User: The target is an RDAC family protein from Traorella.

Target sequence: MAEINFSHIFDINQLFKKKEIDYSIHLFGGCSSCGAYLICEGETVERKQLEAIMNDYFKEKWLKVHLSDDLSLSVESLLK

Starting minibinder: SGLSERYIRRLRRELGEGVETMDEVRALVMERAREFERENPGASDEEKKEFIREALEVLNEVYERLAPRGLVTAREMQDLADRLTRMMLN

In silico complex, binder last:
Amino acid sequence: MAEINFSHIFDINQLFKKKEIDYSIHLFGGCSSCGAYLICEGETVERKQLEAIMNDYFKEKWLKVHLSDDLSLSVESLLK
Amino acid sequence: SGLSERYIRRLRRELGEGVETMDEVRALVMERAREFERENPGASDEEKKEFIREALEVLNEVYERLAPRGLVTAREMQDLADRLTRMMLN
């Protein structure tokens, strides 16, 4: 099942802090298909850059994320 | 693995023993984290992050069991995850 969970949230937020990226990731909704979203807490960063950073992390988890203009995330599994 | 293993094994067992309220989940997680820190005052930031990650894997399991029954919410669980992180990595 392709879901972003609480340990992923922790890891991405630590990664953003390490890279001095003023965004945080949050889980939205009570179901696993609702996905996650980012909040910009300072200087903006290009969505493609944020997406690339997150996907570098998620590829090791067999996941891929897409970041929309409204900062919502959708996730797909790389497993078949 | 490492320093966190016995604390996480205990946490997983305790949360599986009929715990069905967010207050109980929060109390058990925070108590195991305080115990880890009390017994391992020299733990590195990396060892503390490993504890947090493993505890959050347990919370993923609890969430999958309790959220469909309306017993916990994603917001409550995320608030707990944030508290745990702030406490251990302050």

Model: Every structure and outcome here comes from computational prediction, and none from laboratory measurement.

User: What does E57Y, in the binder's third helix, do in the first trial?

Model: It greatly reduces predicted binding. E57 lies against the target's S7 and hydrogen-bonds to it, whereas the tyrosine variant cannot be placed reliably on the target. A bulky ring may fit poorly beside this small polar residue. The starting design remains the current lead.

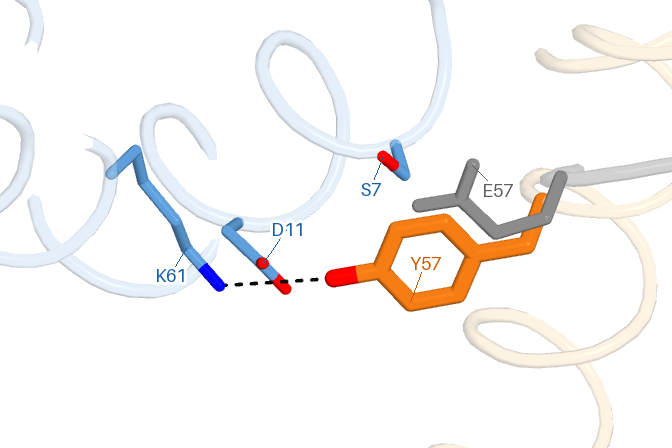
E57Y is shown near target S7, D11 and K61, with the old side chain gray, the new one orange and target residues blue. Each close-up shows one of several predicted models, with close polar atoms joined by dashes; the text counts only contacts that most of the models share.

User: What about L89F, in the fourth helix?

Model: Predicted binding is sharply reduced. L89 rests against the target's F10, and with phenylalanine no dependable binding arrangement emerges. Both side chains are hydrophobic, so the difficulty is probably the ring's size or shape.

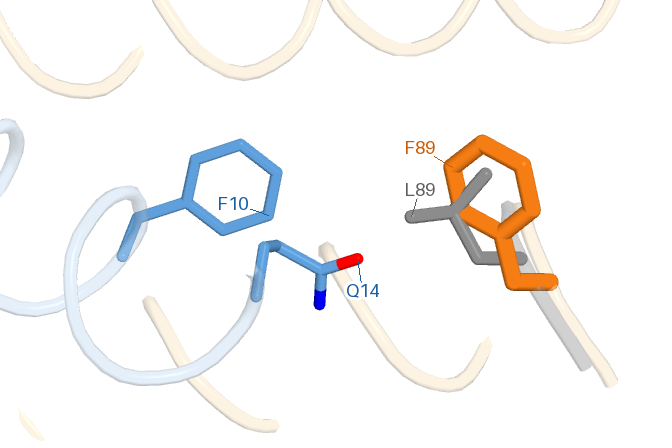
L89F is overlaid on the earlier design's pose, beside target F10 and Q14.

User: How does E57P fare?

Model: This substitution also reduces predicted binding greatly. Proline cannot make glutamate's hydrogen bond to target S7, and the binder's placement becomes uncertain. Lacking a backbone amide hydrogen, proline may also distort the third helix, which supplies much of the interface.

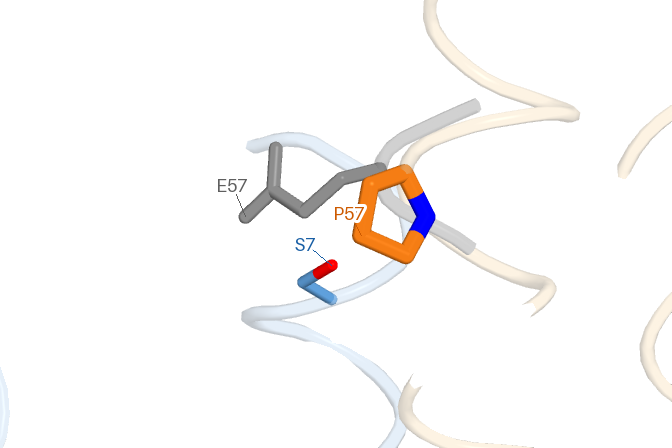
E57P is shown beside target S7.

User: And L56Q, in that same helix?

Model: Predicted binding is much reduced. L56 nestles among the target's F6, S7 and F10, spanning two aromatic rings. The glutamine variant has no convincing fit, plausibly because a polar amide is costly to bury between them.

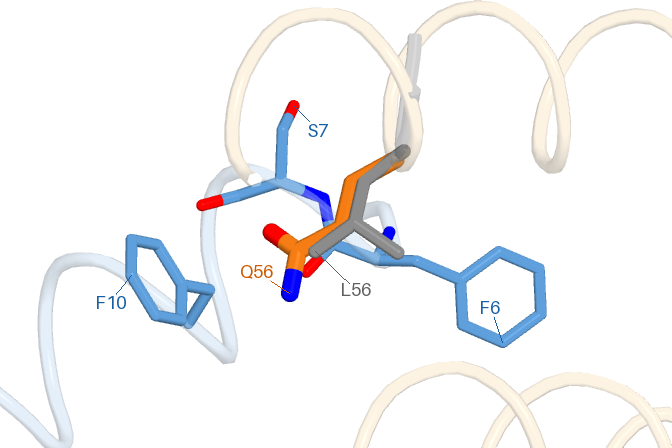
L56Q is superimposed on the earlier design's pose, with target F6, S7 and F10.

User: What happens with A67F, farther along the third helix?

Model: Predicted binding is greatly improved. A67 makes no consistent contact with the target, while F67 reaches C31 in a target loop. Cysteine's fairly nonpolar, polarizable sulfur suits an aromatic neighbour, so the ring probably extends the interface to a surface alanine cannot reach. A67F is carried forward in the current lead.

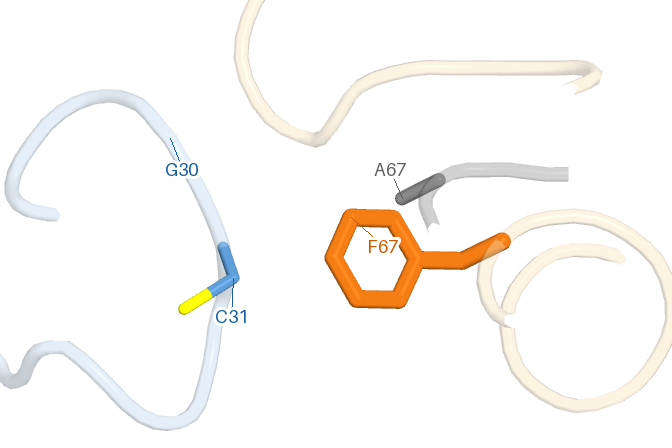
A67F is shown with target G30 and C31.

User: On that background, what does I52M do?

Model: It reduces predicted binding by a wide margin. Both residues touch target F10 from the third helix, but with methionine the binder's K49 loses contact with F10, and its R53 stops packing against target D11. R53 also leaves the vicinity of the target's like-charged K61, evidently without compensating. Branched isoleucine may hold this patch together better than flexible methionine.

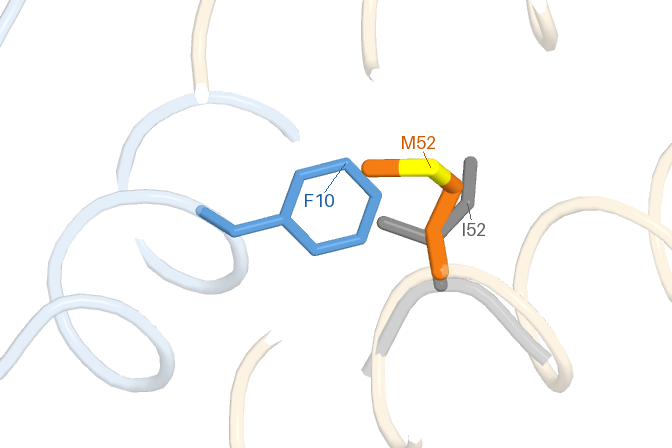
I52M is shown next to target F10.

User: How about Q78L, in the fourth helix?

Model: Predicted binding is strongly reduced. Q78 lies against target F6, and leucine keeps that contact while adding target L27. These contacts do not explain the loss, but they show that touching more hydrophobic residues need not improve a prediction.

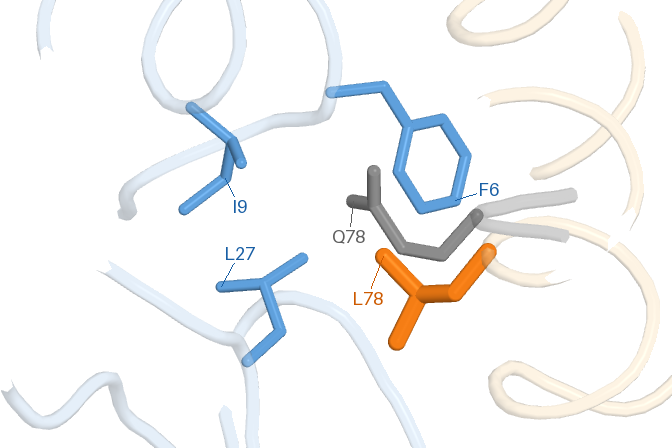
Q78L is shown among target F6, I9 and L27.

User: What comes of T85M, also in the fourth helix?

Model: The result is a large reduction in predicted binding. T85 sits against target F10, and the methionine variant yields no trustworthy complex. Several binder side chains already surround that ring, so there may be too little room for a longer one.

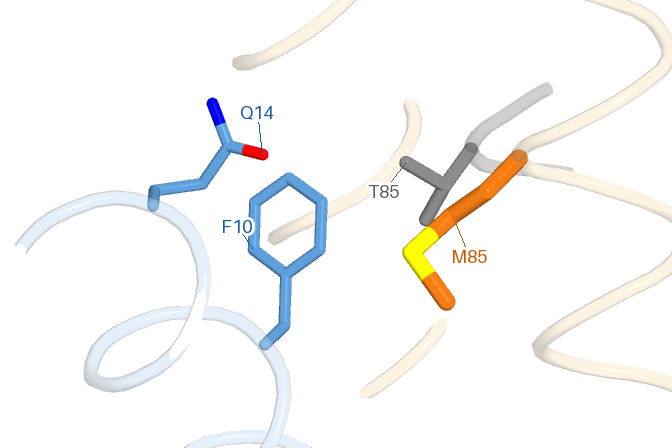
T85M is shown near target F10 and Q14.

User: What does Q78F do?

Model: It leaves predicted binding greatly reduced. Where glutamine contacts target F6, phenylalanine leaves the binder without a clear placement. Since leucine also fares badly, this site may prefer a polar, slender side chain to hydrophobic bulk. The current lead keeps Q78.

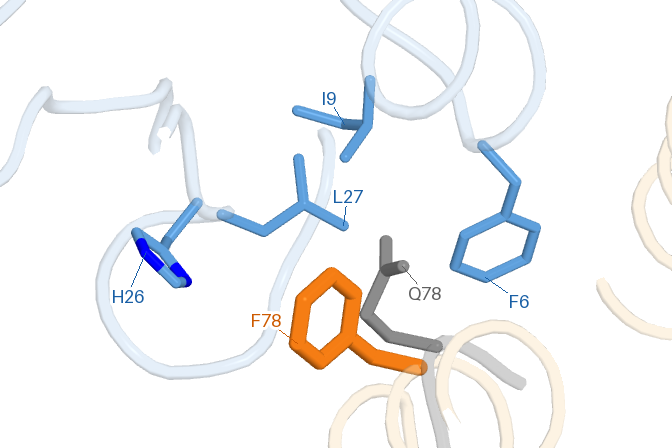
Q78F is shown with target F6, I9, H26 and L27.

User: And Y63N, in the third helix?

Model: Predicted binding is reduced. In the current lead, Y63 touches target F6 and S32 and hydrogen-bonds to the S32 backbone. Asparagine retains only the F6 contact, probably because it is too short to reach both. The binder's N60 picks up packing against F6, which does not make up the difference.

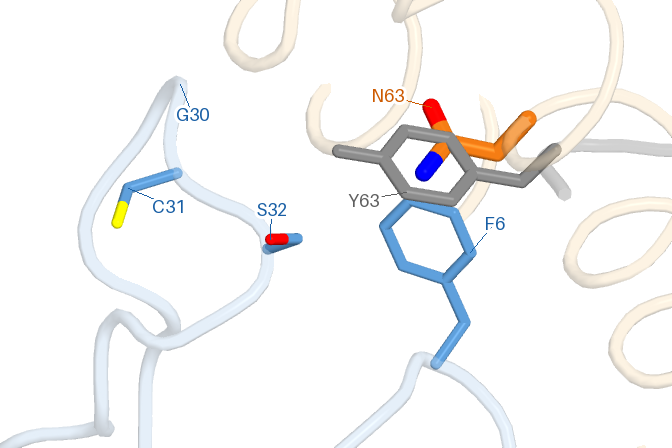
Y63N is shown beside target F6, G30, C31 and S32.

User: How does Y63A compare with the current lead?

Model: Here predicted binding is severely reduced. Alanine has neither the ring that meets target F6 and S32 nor a group to bond with the S32 backbone, and no reliable complex is found. Asparagine's milder loss suggests that retaining some contact with F6 is worthwhile.

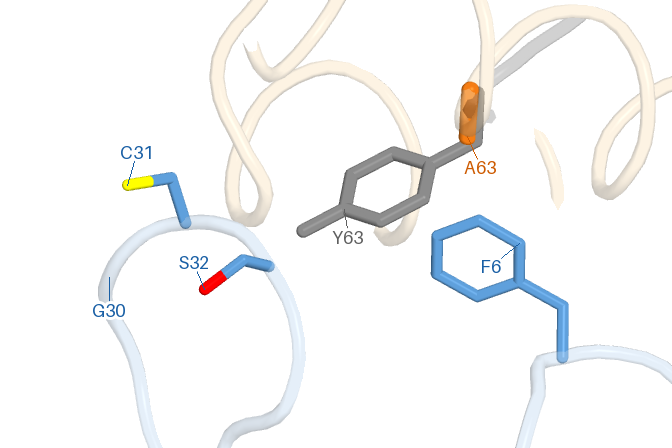
Y63A is shown with target F6, G30, C31 and S32.

User: What about K49A, early in the third helix?

Model: This substitution improves predicted binding. Alanine still touches target F10, so that contact does not require lysine's long, charged chain. Elsewhere, the binder's R53 is no longer close to target K61, and its E57 loses both packing and a hydrogen bond with target S7. Less repulsion between positive charges may explain the gain. The E57 bond appears dispensable, so its loss alone is unlikely to account for E57Y and E57P. The current lead now carries K49A and A67F.

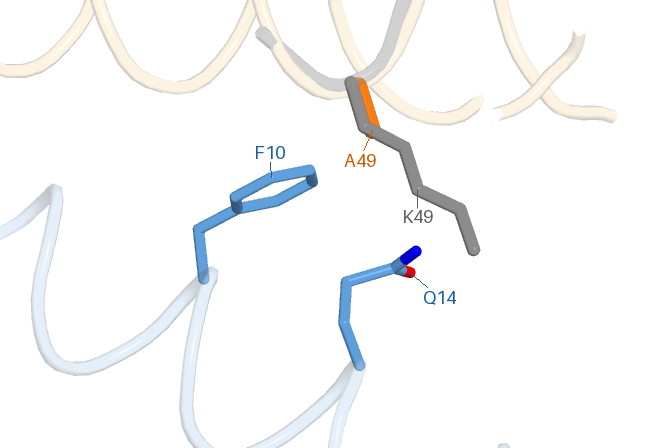
K49A is shown near target F10 and Q14.

User: What is the effect of N60T, midway along that helix?

Model: Predicted binding is greatly reduced. N60 hydrogen-bonds to the target's N5, S7 and F6 backbone, using an amide that can both donate and accept. Threonine keeps the packing against N5 but makes none of these bonds, which likely explains the drop. A new contact between binder F67 and target G30 does not rescue it.

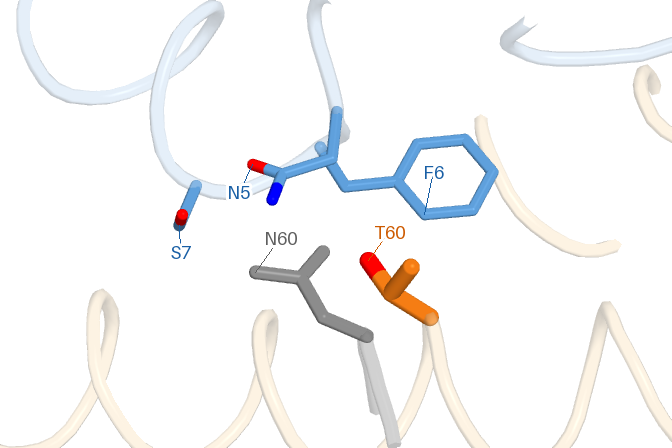
N60T is shown with target N5, F6 and S7.

User: And the neighbouring substitution, L59E?

Model: It brings a steep reduction in predicted binding. L59 only grazes target F6, yet the glutamate variant has no well-defined position on the target. So slight a contact explains little. Leucine may instead support the binder's own helix packing, where a charge would be disruptive.

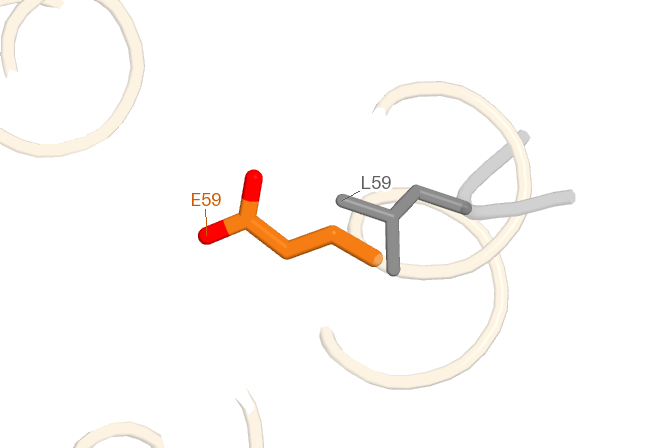
L59E is shown with no target residue close enough to be drawn.

User: How does R53V turn out?

Model: Predicted binding is heavily reduced. From the third helix, R53 lies against target F10 and D11 and forms a salt bridge with D11. Short, uncharged valine offers neither that reach nor that pairing, which may be why its complex cannot be modelled with confidence.

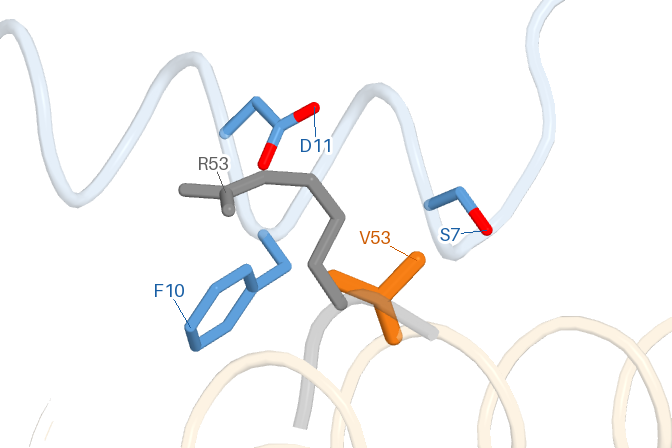
R53V is shown beside target S7, F10 and D11.

User: What does R75Y do, early in the fourth helix?

Model: Predicted binding is essentially unchanged. Arginine just brushes target G29, and tyrosine just brushes target G30. Neither seems to engage this loop enough to matter, and the current lead keeps R75.

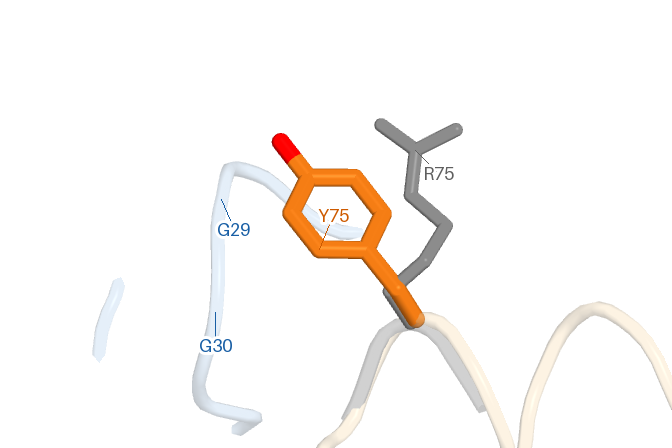
R75Y is shown near target G29 and G30.

User: And R75K?

Model: That leaves predicted binding about the same. Lysine preserves the positive charge but gives up the faint touch on target G29, with no lasting contact in its place. Both substitutions suggest a tolerant position at the rim, and this one is not kept either.

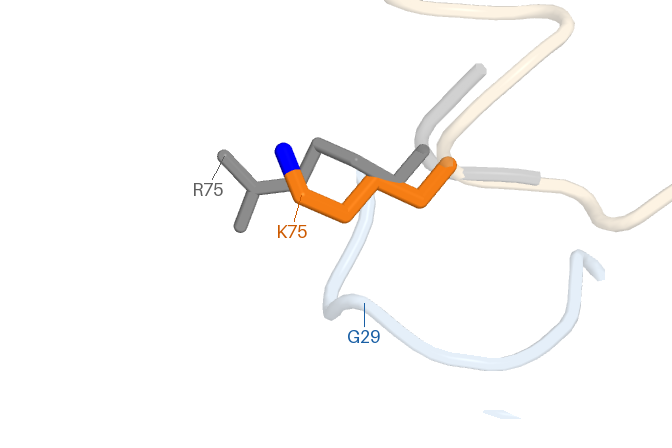
R75K is shown near target G29.

User: What happens with A49E?

Model: Predicted binding holds roughly steady. Glutamate maintains the contact with target F10 and adds a hydrogen bond to target Q14, perhaps worth little where water competes for it. Since glutamate matches alanine, the earlier gain may owe more to removing lysine's positive charge than to shrinking the side chain. A49 stays.

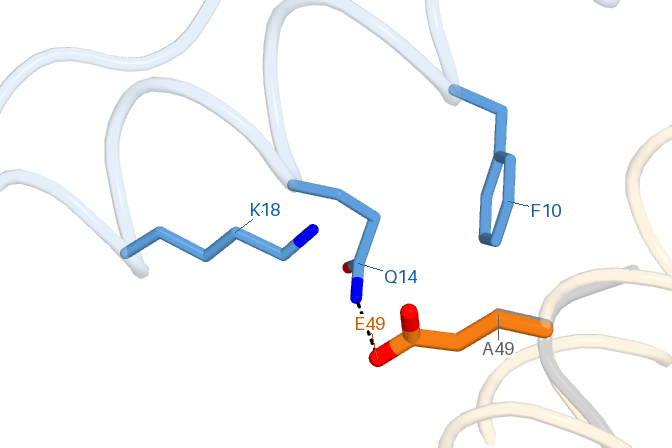
A49E is shown with target F10, Q14 and K18.

User: How does L89M fare?

Model: It reduces predicted binding. Leucine's packing against target F10 gives way to a glancing contact with target Q14. Together with L89F, this suggests that leucine's particular shape matters here, beyond its hydrophobicity.

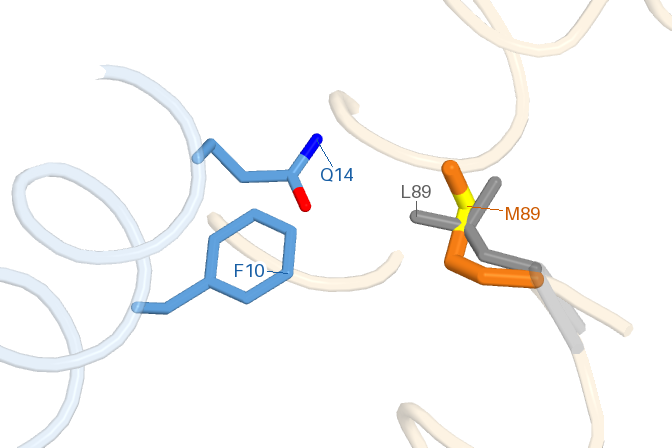
L89M is shown beside target F10 and Q14.

User: Which design is best overall?

Model: It is the one carrying K49A and A67F, whose predicted binding is greatly improved over the start and whose interface is modelled with confidence.

Final sequence: SGLSERYIRRLRRELGEGVETMDEVRALVMERAREFERENPGASDEEKAEFIREALEVLNEVYERLFPRGLVTAREMQDLADRLTRMMLN

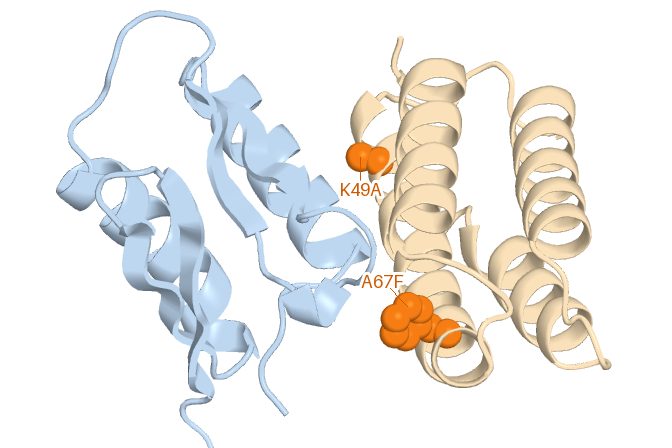
The whole final complex is shown with the target pale blue, the binder pale orange and the side chains changed by K49A and A67F as orange spheres.

User: What does this target want from a binder?

Model: The predictions favor closely fitted packing around the target's F6 and F10. The binder's L56 spans both rings. Its A49, I52, R53, T85 and L89 surround F10, while its Y63, M77 and Q78 meet F6. Among the residues tried, branched aliphatic side chains suit positions 52, 56 and 89, compact threonine suits 85, and glutamine suits 78.

Around that core, they favor an asparagine at binder position 60 to hydrogen-bond with target N5, S7 and the F6 backbone, an arginine at 53 to pair with target D11, and a tyrosine at 63 to reach target S32. An aromatic ring at 67 adds contact with target C31. Position 49 does better with alanine or glutamate than with lysine, and 75 is tolerant.

They disfavor shortening the side chains at binder positions 53, 60 and 63, making the leucines at 56 or 59 polar or charged, and placing proline or tyrosine at 57. They also weigh against methionine at 52, 85 or 89, phenylalanine at 78 or 89, and leucine at 78, all sites where fit appears to count for more than hydrophobicity.